Reading a nanobody interface on a YCII-related protein

The target is a YCII-related domain-containing protein from Sordariomycetes, possibly just one domain of it: MPGQNDFLVQIPDQENALQKRMANIGAHLAHNKPLLEQGTLILSGPTLTRHPDTPAEGLSITGSVLILRTGTEEEVRRMLAKDPLAKVGVWNMDRVTVTPYRCGLWRPY

The starting binder is a 112-residue nanobody: EVQLVESGGGLVQAGGSLRLSCVASGIGSRLNAAAWYRQPPGNERDWVATIIGKSKYYADSVKGRFTVSRDNAKNTLYLQMNSLEPEDTATYYCWDILRLIWGQGTLVTVSS

Predicted complex (target, then binder):
Amino acid sequence: MPGQNDFLVQIPDQENALQKRMANIGAHLAHNKPLLEQGTLILSGPTLTRHPDTPAEGLSITGSVLILRTGTEEEVRRMLAKDPLAKVGVWNMDRVTVTPYRCGLWRPY
Amino acid sequence: EVQLVESGGGLVQAGGSLRLSCVASGIGSRLNAAAWYRQPPGNERDWVATIIGKSKYYADSVKGRFTVSRDNAKNTLYLQMNSLEPEDTATYYCWDILRLIWGQGTLVTVSS
Repeated sequence: MPGQNDFLVQIPDQENALQKRMANIGAHLAHNKPLLEQGTLILSGPTLTRHPDTPAEGLSITGSVLILRTGTEEEVRRMLAKDPLAKVGVWNMDRVTVTPYRCGLWRPY
Repeated sequence: EVQLVESGGGLVQAGGSLRLSCVASGIGSRLNAAAWYRQPPGNERDWVATIIGKSKYYADSVKGRFTVSRDNAKNTLYLQMNSLEPEDTATYYCWDILRLIWGQGTLVTVSS
């Protein structure tokens, strides 16, 4: 099995990426479902410009955050490159940050 | 097998409102991640709105006028369309994001 190091990943979206993100979100979720089940993906979700004032307003996405459990940063970057959002150019792969992390306390939804 | 059936389309004057429904049926048919797309006559299919869990997303052209929602008890996805414009004329399709299944579509015609 890969190592047991956690990595905090922050990835901004490219400009004007929302339509492309939504067109590819199904593939993105399908890609990440087995990673979540295997324990490689600990959490994932979009970052926002702001929280909406009402449920009907919708979200203004700026990118993604992930926590990945694997061996090395190189492995993290290879995993990210295979994601549909990377492949179709939604994620700005030049601006990815990968930070060593230790999961302490968390509460699943 | 899962099937999606849209309804609620019709002819409406500009400025009017319509509410579209998409009912999912079949074993395991719960809609958690779904979207509305539309295909104007003679054009490609365009994204309209997406709902994933509690999160909602809208194309710029419909933001503020359309609202996507879901009733889990009825396994139904809705699109409330207000302040309709002739440019909203299209066949509207429901899309199950995880199962990759389209509905058959419902026609909306907005007259001047």

The site has two parts. One is a helical stretch with the mostly nonpolar target residues L18, Q19, M22, I25 and L29. The other runs from a short helix at P55 to E57 into a loop at G58 to I61. On the binder, framework W47, CDR2 residues T50 and I52, and CDR3 residues I97 and L98 meet the first part, while S55 to Y58 of CDR2 follow the second, with Y57 reaching both. Numbering is sequential along each chain, with no antibody scheme.

All structures and outcomes here are computed predictions, and none comes from an experiment. Each candidate is built from and compared with the reference, the best design so far. Replacements always refer to the binder.

Candidate 1 combines I52V and Y57F, and is predicted to impair binding severely. In the reference, I52 rests against target I25, and Y57 lies against target M22, L59 and I61. Valine shortens the first side chain and phenylalanine removes a hydroxyl from the second. The candidate cannot be placed reliably on the target, so there are no new contacts to show which change matters.

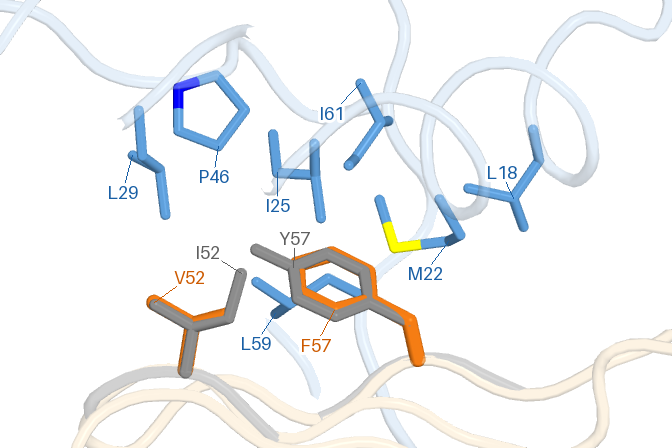
I52V and Y57F laid onto the reference pose near target M22, I25, L59 and I61, with old side chains gray, new ones orange and target residues blue. Throughout, dashed lines are the polar contacts of just the one model drawn; only those that persist from model to model count as bonds in the text.

Candidate 2, with G53Y and I97L, is predicted to impair binding. G53 has no lasting contact with the target, whereas I97 touches target I25. Leucine is just as nonpolar but branches farther from the backbone, which may spoil that fit. Without a dependable pose, the added tyrosine cannot be ruled out either.

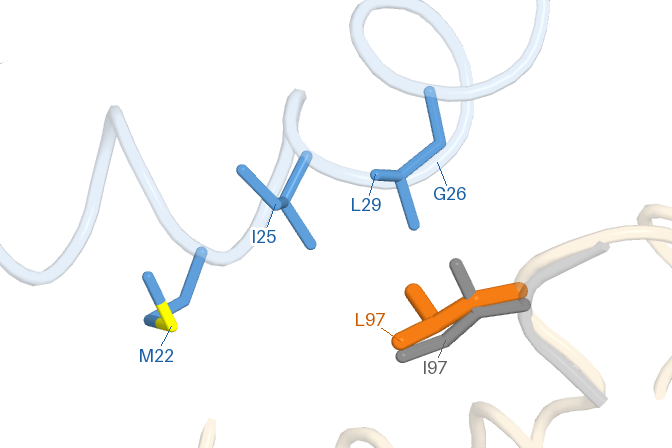
I97L with target M22, I25, G26 and L29.

Candidate 3 pairs K56R with I97K, and the predicted result is strongly impaired binding. K56 makes a backbone-to-backbone hydrogen bond with target L59, which arginine could in principle keep. Lysine at 97, however, brings a charge to the spot beside target I25. That seems the likelier problem, though no credible complex emerges to confirm it.

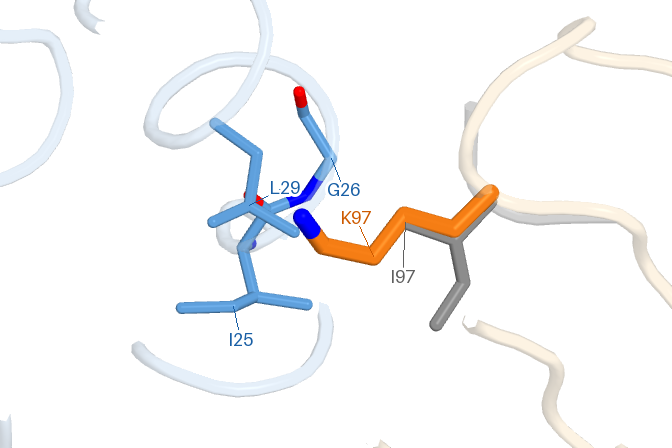
I97K laid onto the reference pose beside target I25, G26 and L29.

In candidate 4, T50S and Y58T are predicted to impair binding greatly. T50 sits against target M22 and Y58 against target G58. The replacements remove a methyl group and an aromatic ring, so lost packing surface is a reasonable guess for why the pose becomes uncertain.

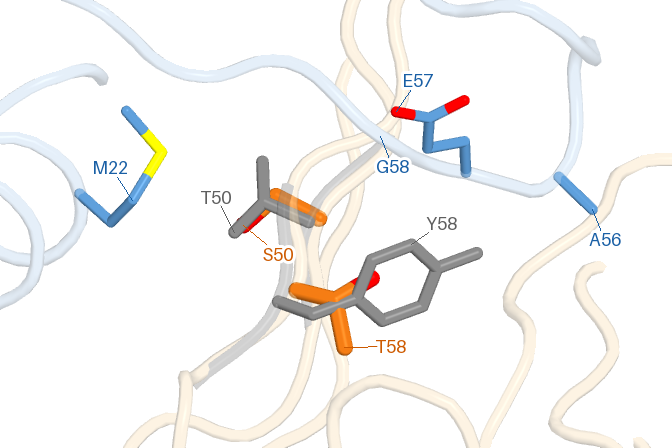
T50S and Y58T laid onto the reference pose near target M22, A56, E57 and G58.

Candidate 5 carries S55D and Y57G, which are predicted to impair binding by a wide margin. Aspartate puts a charge where S55 meets target L59, and glycine deletes the ring spanning target M22, L59 and I61. Either could disturb this nonpolar patch, and the candidate finds no convincing position on it.

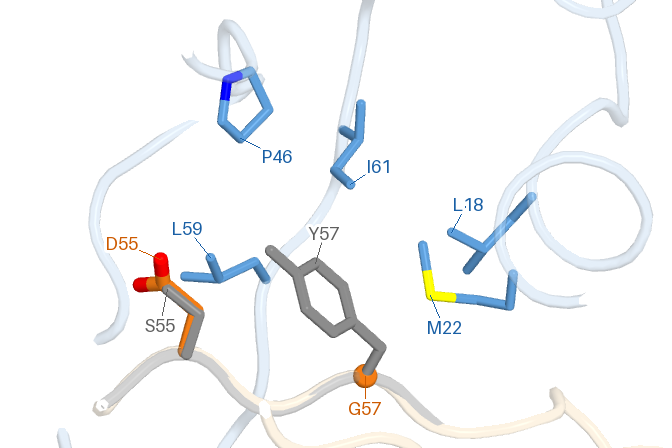
S55D and Y57G laid onto the reference pose near target M22, L59 and I61.

Candidate 6 brings together K56R and Y58F, and is predicted to improve binding. R56 keeps the backbone hydrogen bond to target L59 and now also leans on target P55. Where Y58 touched only target G58, F58 lies along A56, E57 and G58. Broader coverage of this segment plausibly explains the gain, although the credit cannot be divided. Arginine is evidently acceptable at 56, which points further toward I97K in candidate 3. Both replacements enter the reference.

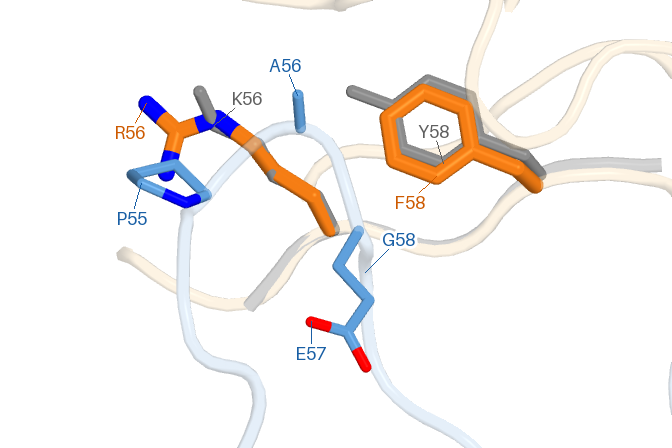
K56R and Y58F with target P55, A56, E57 and G58.

For candidate 7, S55G and F58H, the prediction is sharply impaired binding. Glycine removes the side chain next to target L59 and loosens the backbone, while histidine offers target A56 to G58 a smaller, more polar ring. Both may weaken the packing, but the pose is too uncertain to tell.

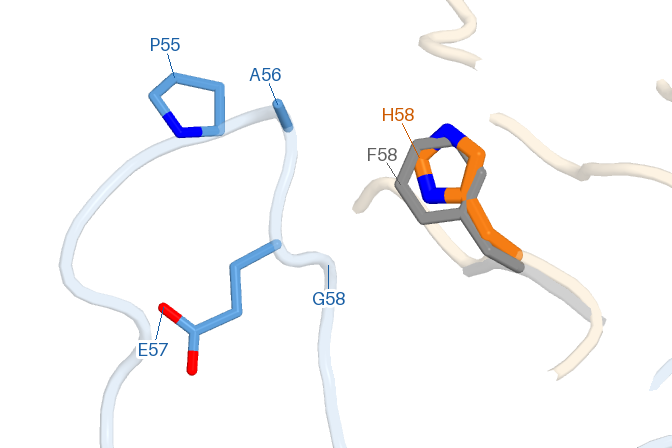
F58H laid onto the reference pose beside target P55, A56, E57 and G58.

Candidate 8 introduces T50Y and F58D and is predicted to impair binding heavily, leaving no trustworthy pose. Tyrosine may be too large for the place T50 occupies against target M22. Aspartate gives up the ring at 58 and brings a negative charge near target E57, a possible source of repulsion.

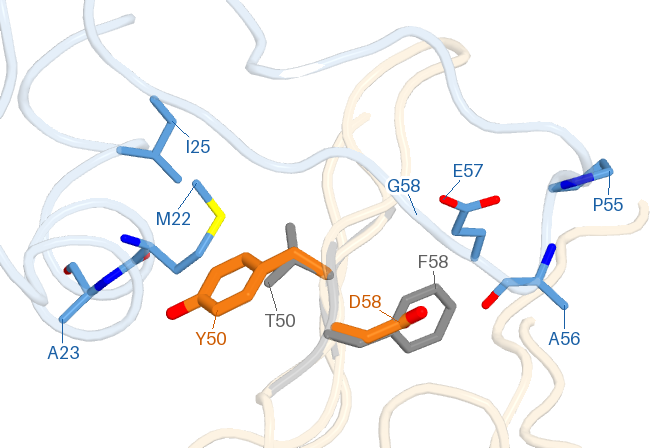
T50Y and F58D laid onto the reference pose near target M22, A56, E57 and G58.

With I52Y and L98V, candidate 9 is predicted to impair binding substantially. The original residues make aliphatic contacts along the target helix, I52 with I25 and L98 with L29. Tyrosine might crowd the first and valine might fall short of the second, though no reliable placement is available to check.

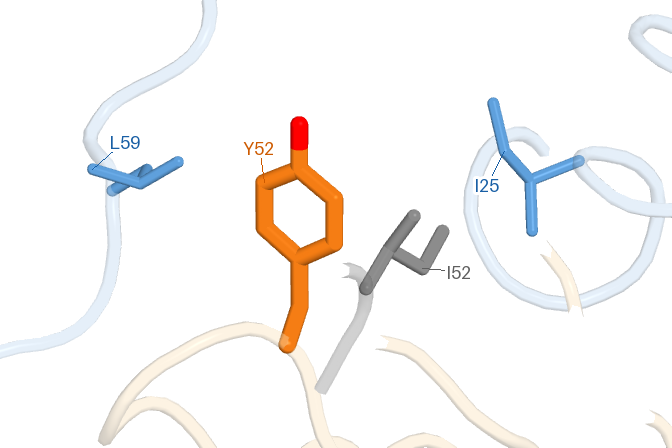
I52Y with target I25 and L59.

Candidate 10 makes two replacements in CDR3, W95F and L98H, and a large impairment of binding is predicted. W95 only grazes target A23, though a tryptophan can also support the binder's own fold. Histidine puts a polar ring where L98 meets target L29. The pose is unresolved, so either the lost nonpolar contact or a reshaped loop could be responsible.

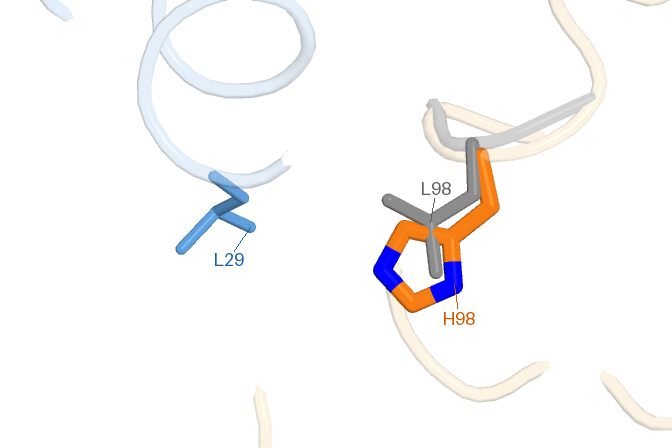
L98H laid onto the reference pose beside target L29.

Candidate 11 has I52A and R56T, together predicted to impair binding severely. Alanine probably cannot reach target I25 as I52 does. Threonine lacks the long side chain that R56 lays against target P55, even if its backbone could still bond to target L59. No well-defined complex remains.

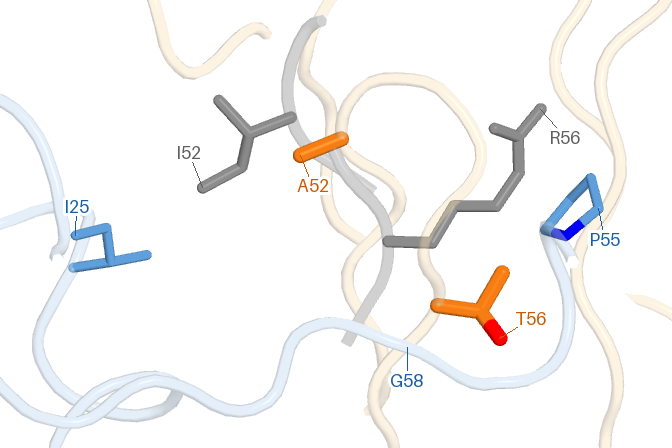
I52A and R56T with target I25, P55 and G58.

Candidate 12 combines I52F, S55W and R56I, and is predicted to impair binding greatly. Large rings replace the residues touching target I25 and L59, and a short, branched side chain replaces the arginine at target P55. The pose is again unreliable. Adding hydrophobic bulk is apparently not enough here, perhaps because it has the wrong shape.

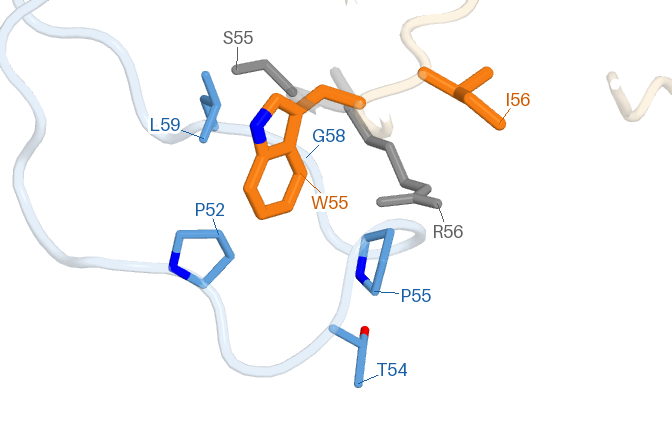
S55W and R56I with target T54, P55, G58 and L59.

In candidate 13, T50W, S55E and Y57F are predicted to impair binding drastically. Tryptophan is far bigger than the threonine against target M22, and glutamate adds length and charge beside target L59. Either looks more disruptive than losing the hydroxyl at 57, but with three changes and no firm pose this is only an inference.

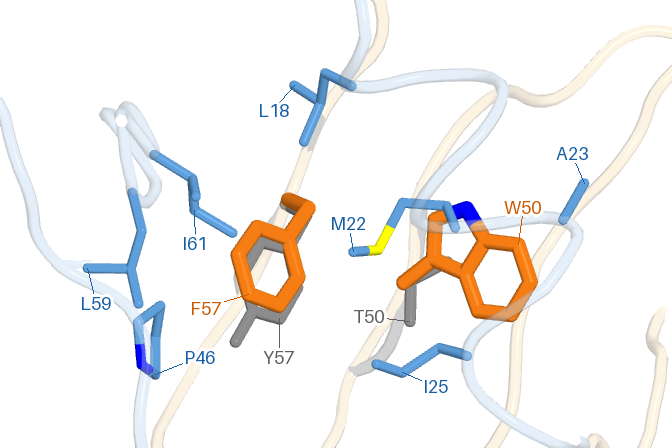
T50W and Y57F laid onto the reference pose near target M22, I25, L59 and I61.

Candidate 14 pairs S55R with F58Y, and the prediction is much impaired binding. F58 lies along target A56 to G58 in the reference, and the candidate's own contacts cannot be established. Since the starting design settles on the target with tyrosine at 58, suspicion falls mainly on the long, charged arginine next to target L59.

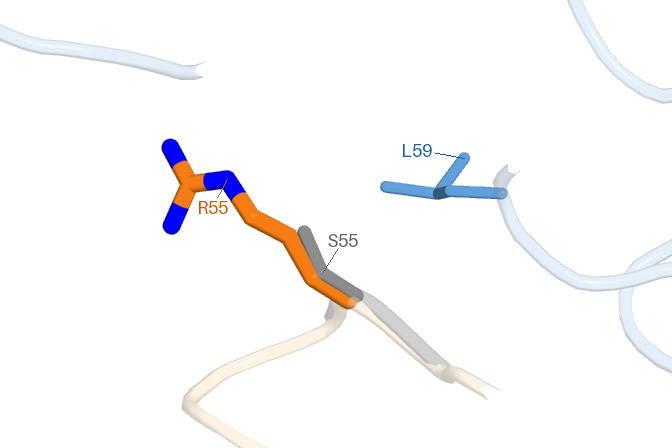
S55R laid onto the reference pose beside target L59.

Candidate 15 carries G53Y, Y57F and F58Y, and is predicted to improve binding. Y53, like the glycine before it, makes no lasting target contact. F57 touches the same target residues as Y57 did, M22, L59 and I61, while Y58 retains only target G58 from the stretch that F58 covered. These contacts do not explain the gain, though a ring without a hydroxyl may suit the nonpolar surroundings of 57.

All three replacements are carried forward. Each has already appeared in a candidate that fared worse, which suggests that its partners there, or the surrounding sequence, caused the trouble.

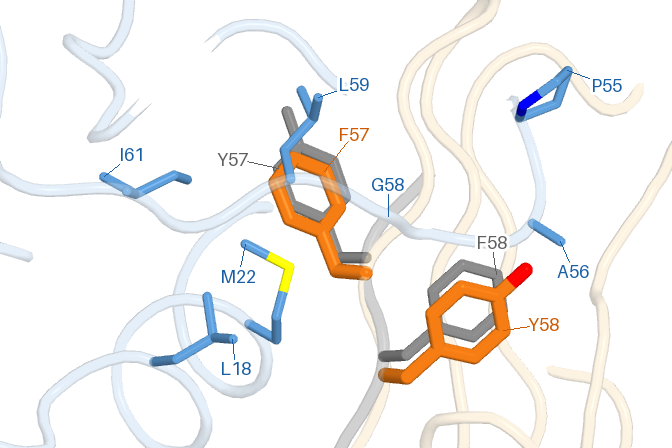
Y57F and F58Y with target M22, A56, G58, L59 and I61.

With S55A and L100V, candidate 16 is predicted to improve binding. A55 only brushes target L59, less contact than S55 made, and position 100 has no steady target contact before or after. The new interactions appear at the unchanged Y58, which now hydrogen bonds to the backbone of target P55 and also lies against A56 and E57. A small shift of CDR2 permitted by alanine could account for this, but an indirect effect of V100 is also possible. Both join the reference.

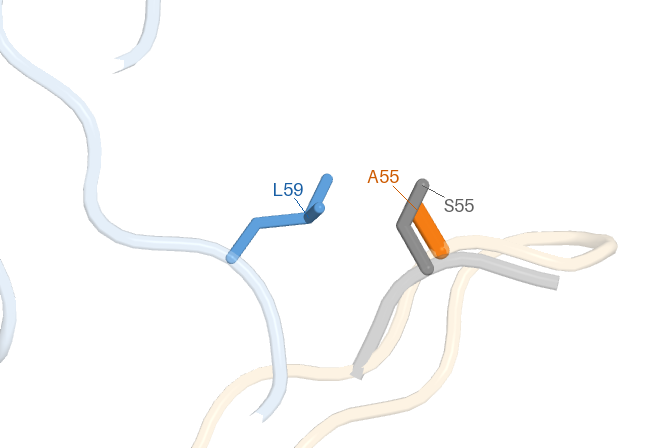
S55A beside target L59.

Candidate 17 combines F57Y and I97L, and is predicted to impair binding strongly. L97 still touches target I25, but Y57 keeps only target M22 and loses L59 and I61. The hydroxyl may be unwelcome in this arrangement. Still, tyrosine reached those residues in earlier references, and I97L was also in candidate 2, so the leucine may contribute by shifting the binder.

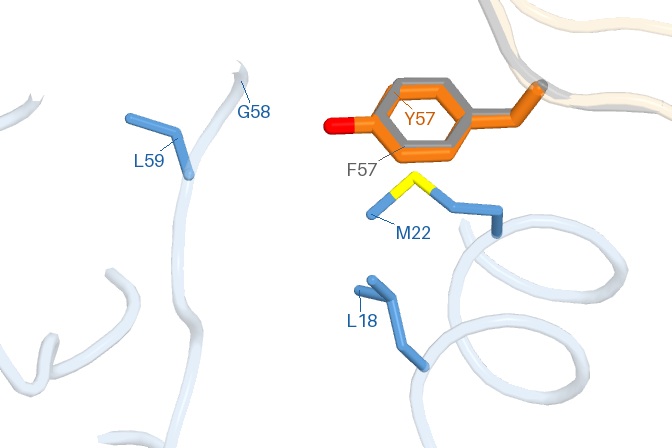
F57Y near target L18, M22, G58 and L59, with the reference binder laid onto the candidate's pose.

The best design overall is candidate 16: EVQLVESGGGLVQAGGSLRLSCVASGIGSRLNAAAWYRQPPGNERDWVATIIYKARFYADSVKGRFTVSRDNAKNTLYLQMNSLEPEDTATYYCWDILRVIWGQGTLVTVSS

It differs from the start by G53Y, S55A, K56R, Y57F and L100V, with position 58 back at tyrosine. It is predicted to bind far better than the start, with moderate confidence in the modelled interface. That interface also includes framework contacts absent at the start: binder K63 against target E57, binder T67 against target P55, and a backbone hydrogen bond between binder G64 and target A56.

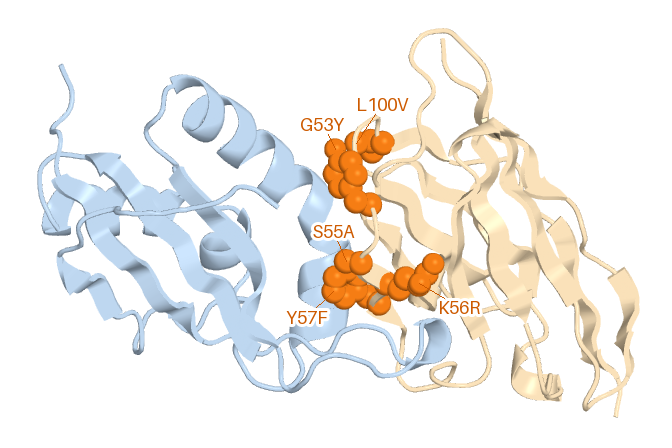
The whole final complex, with the target pale blue, the binder pale orange and side chains that differ from the start as orange spheres.

Along the target's L18 to L29 helix, the predictions favor keeping the original side chains: compact T50 against M22, the isoleucines at 52 and 97 against I25, and L98 against L29. Every candidate that altered one of these fared worse, although always alongside other replacements. Binder W47 covers target L18, Q19 and M22 and was never varied.

Along the target's P55 to I61 segment, they favor a small residue at binder 55, alanine or serine, and arginine at 56, reaching target P55 while its backbone bonds to L59. Position 57 calls for an aromatic ring bridging target M22, L59 and I61, with phenylalanine in the best design. Position 58 takes phenylalanine or tyrosine, the latter able to hydrogen bond to the target backbone. Y53 and V100 are tolerated, with no demonstrated role in contact.

The predictions argue against charge at binder 55, 58 or 97, large rings at 50, 52 or 55, glycine at 55 or 57, histidine at 58 or 98, and shortening the side chains that already reach the target.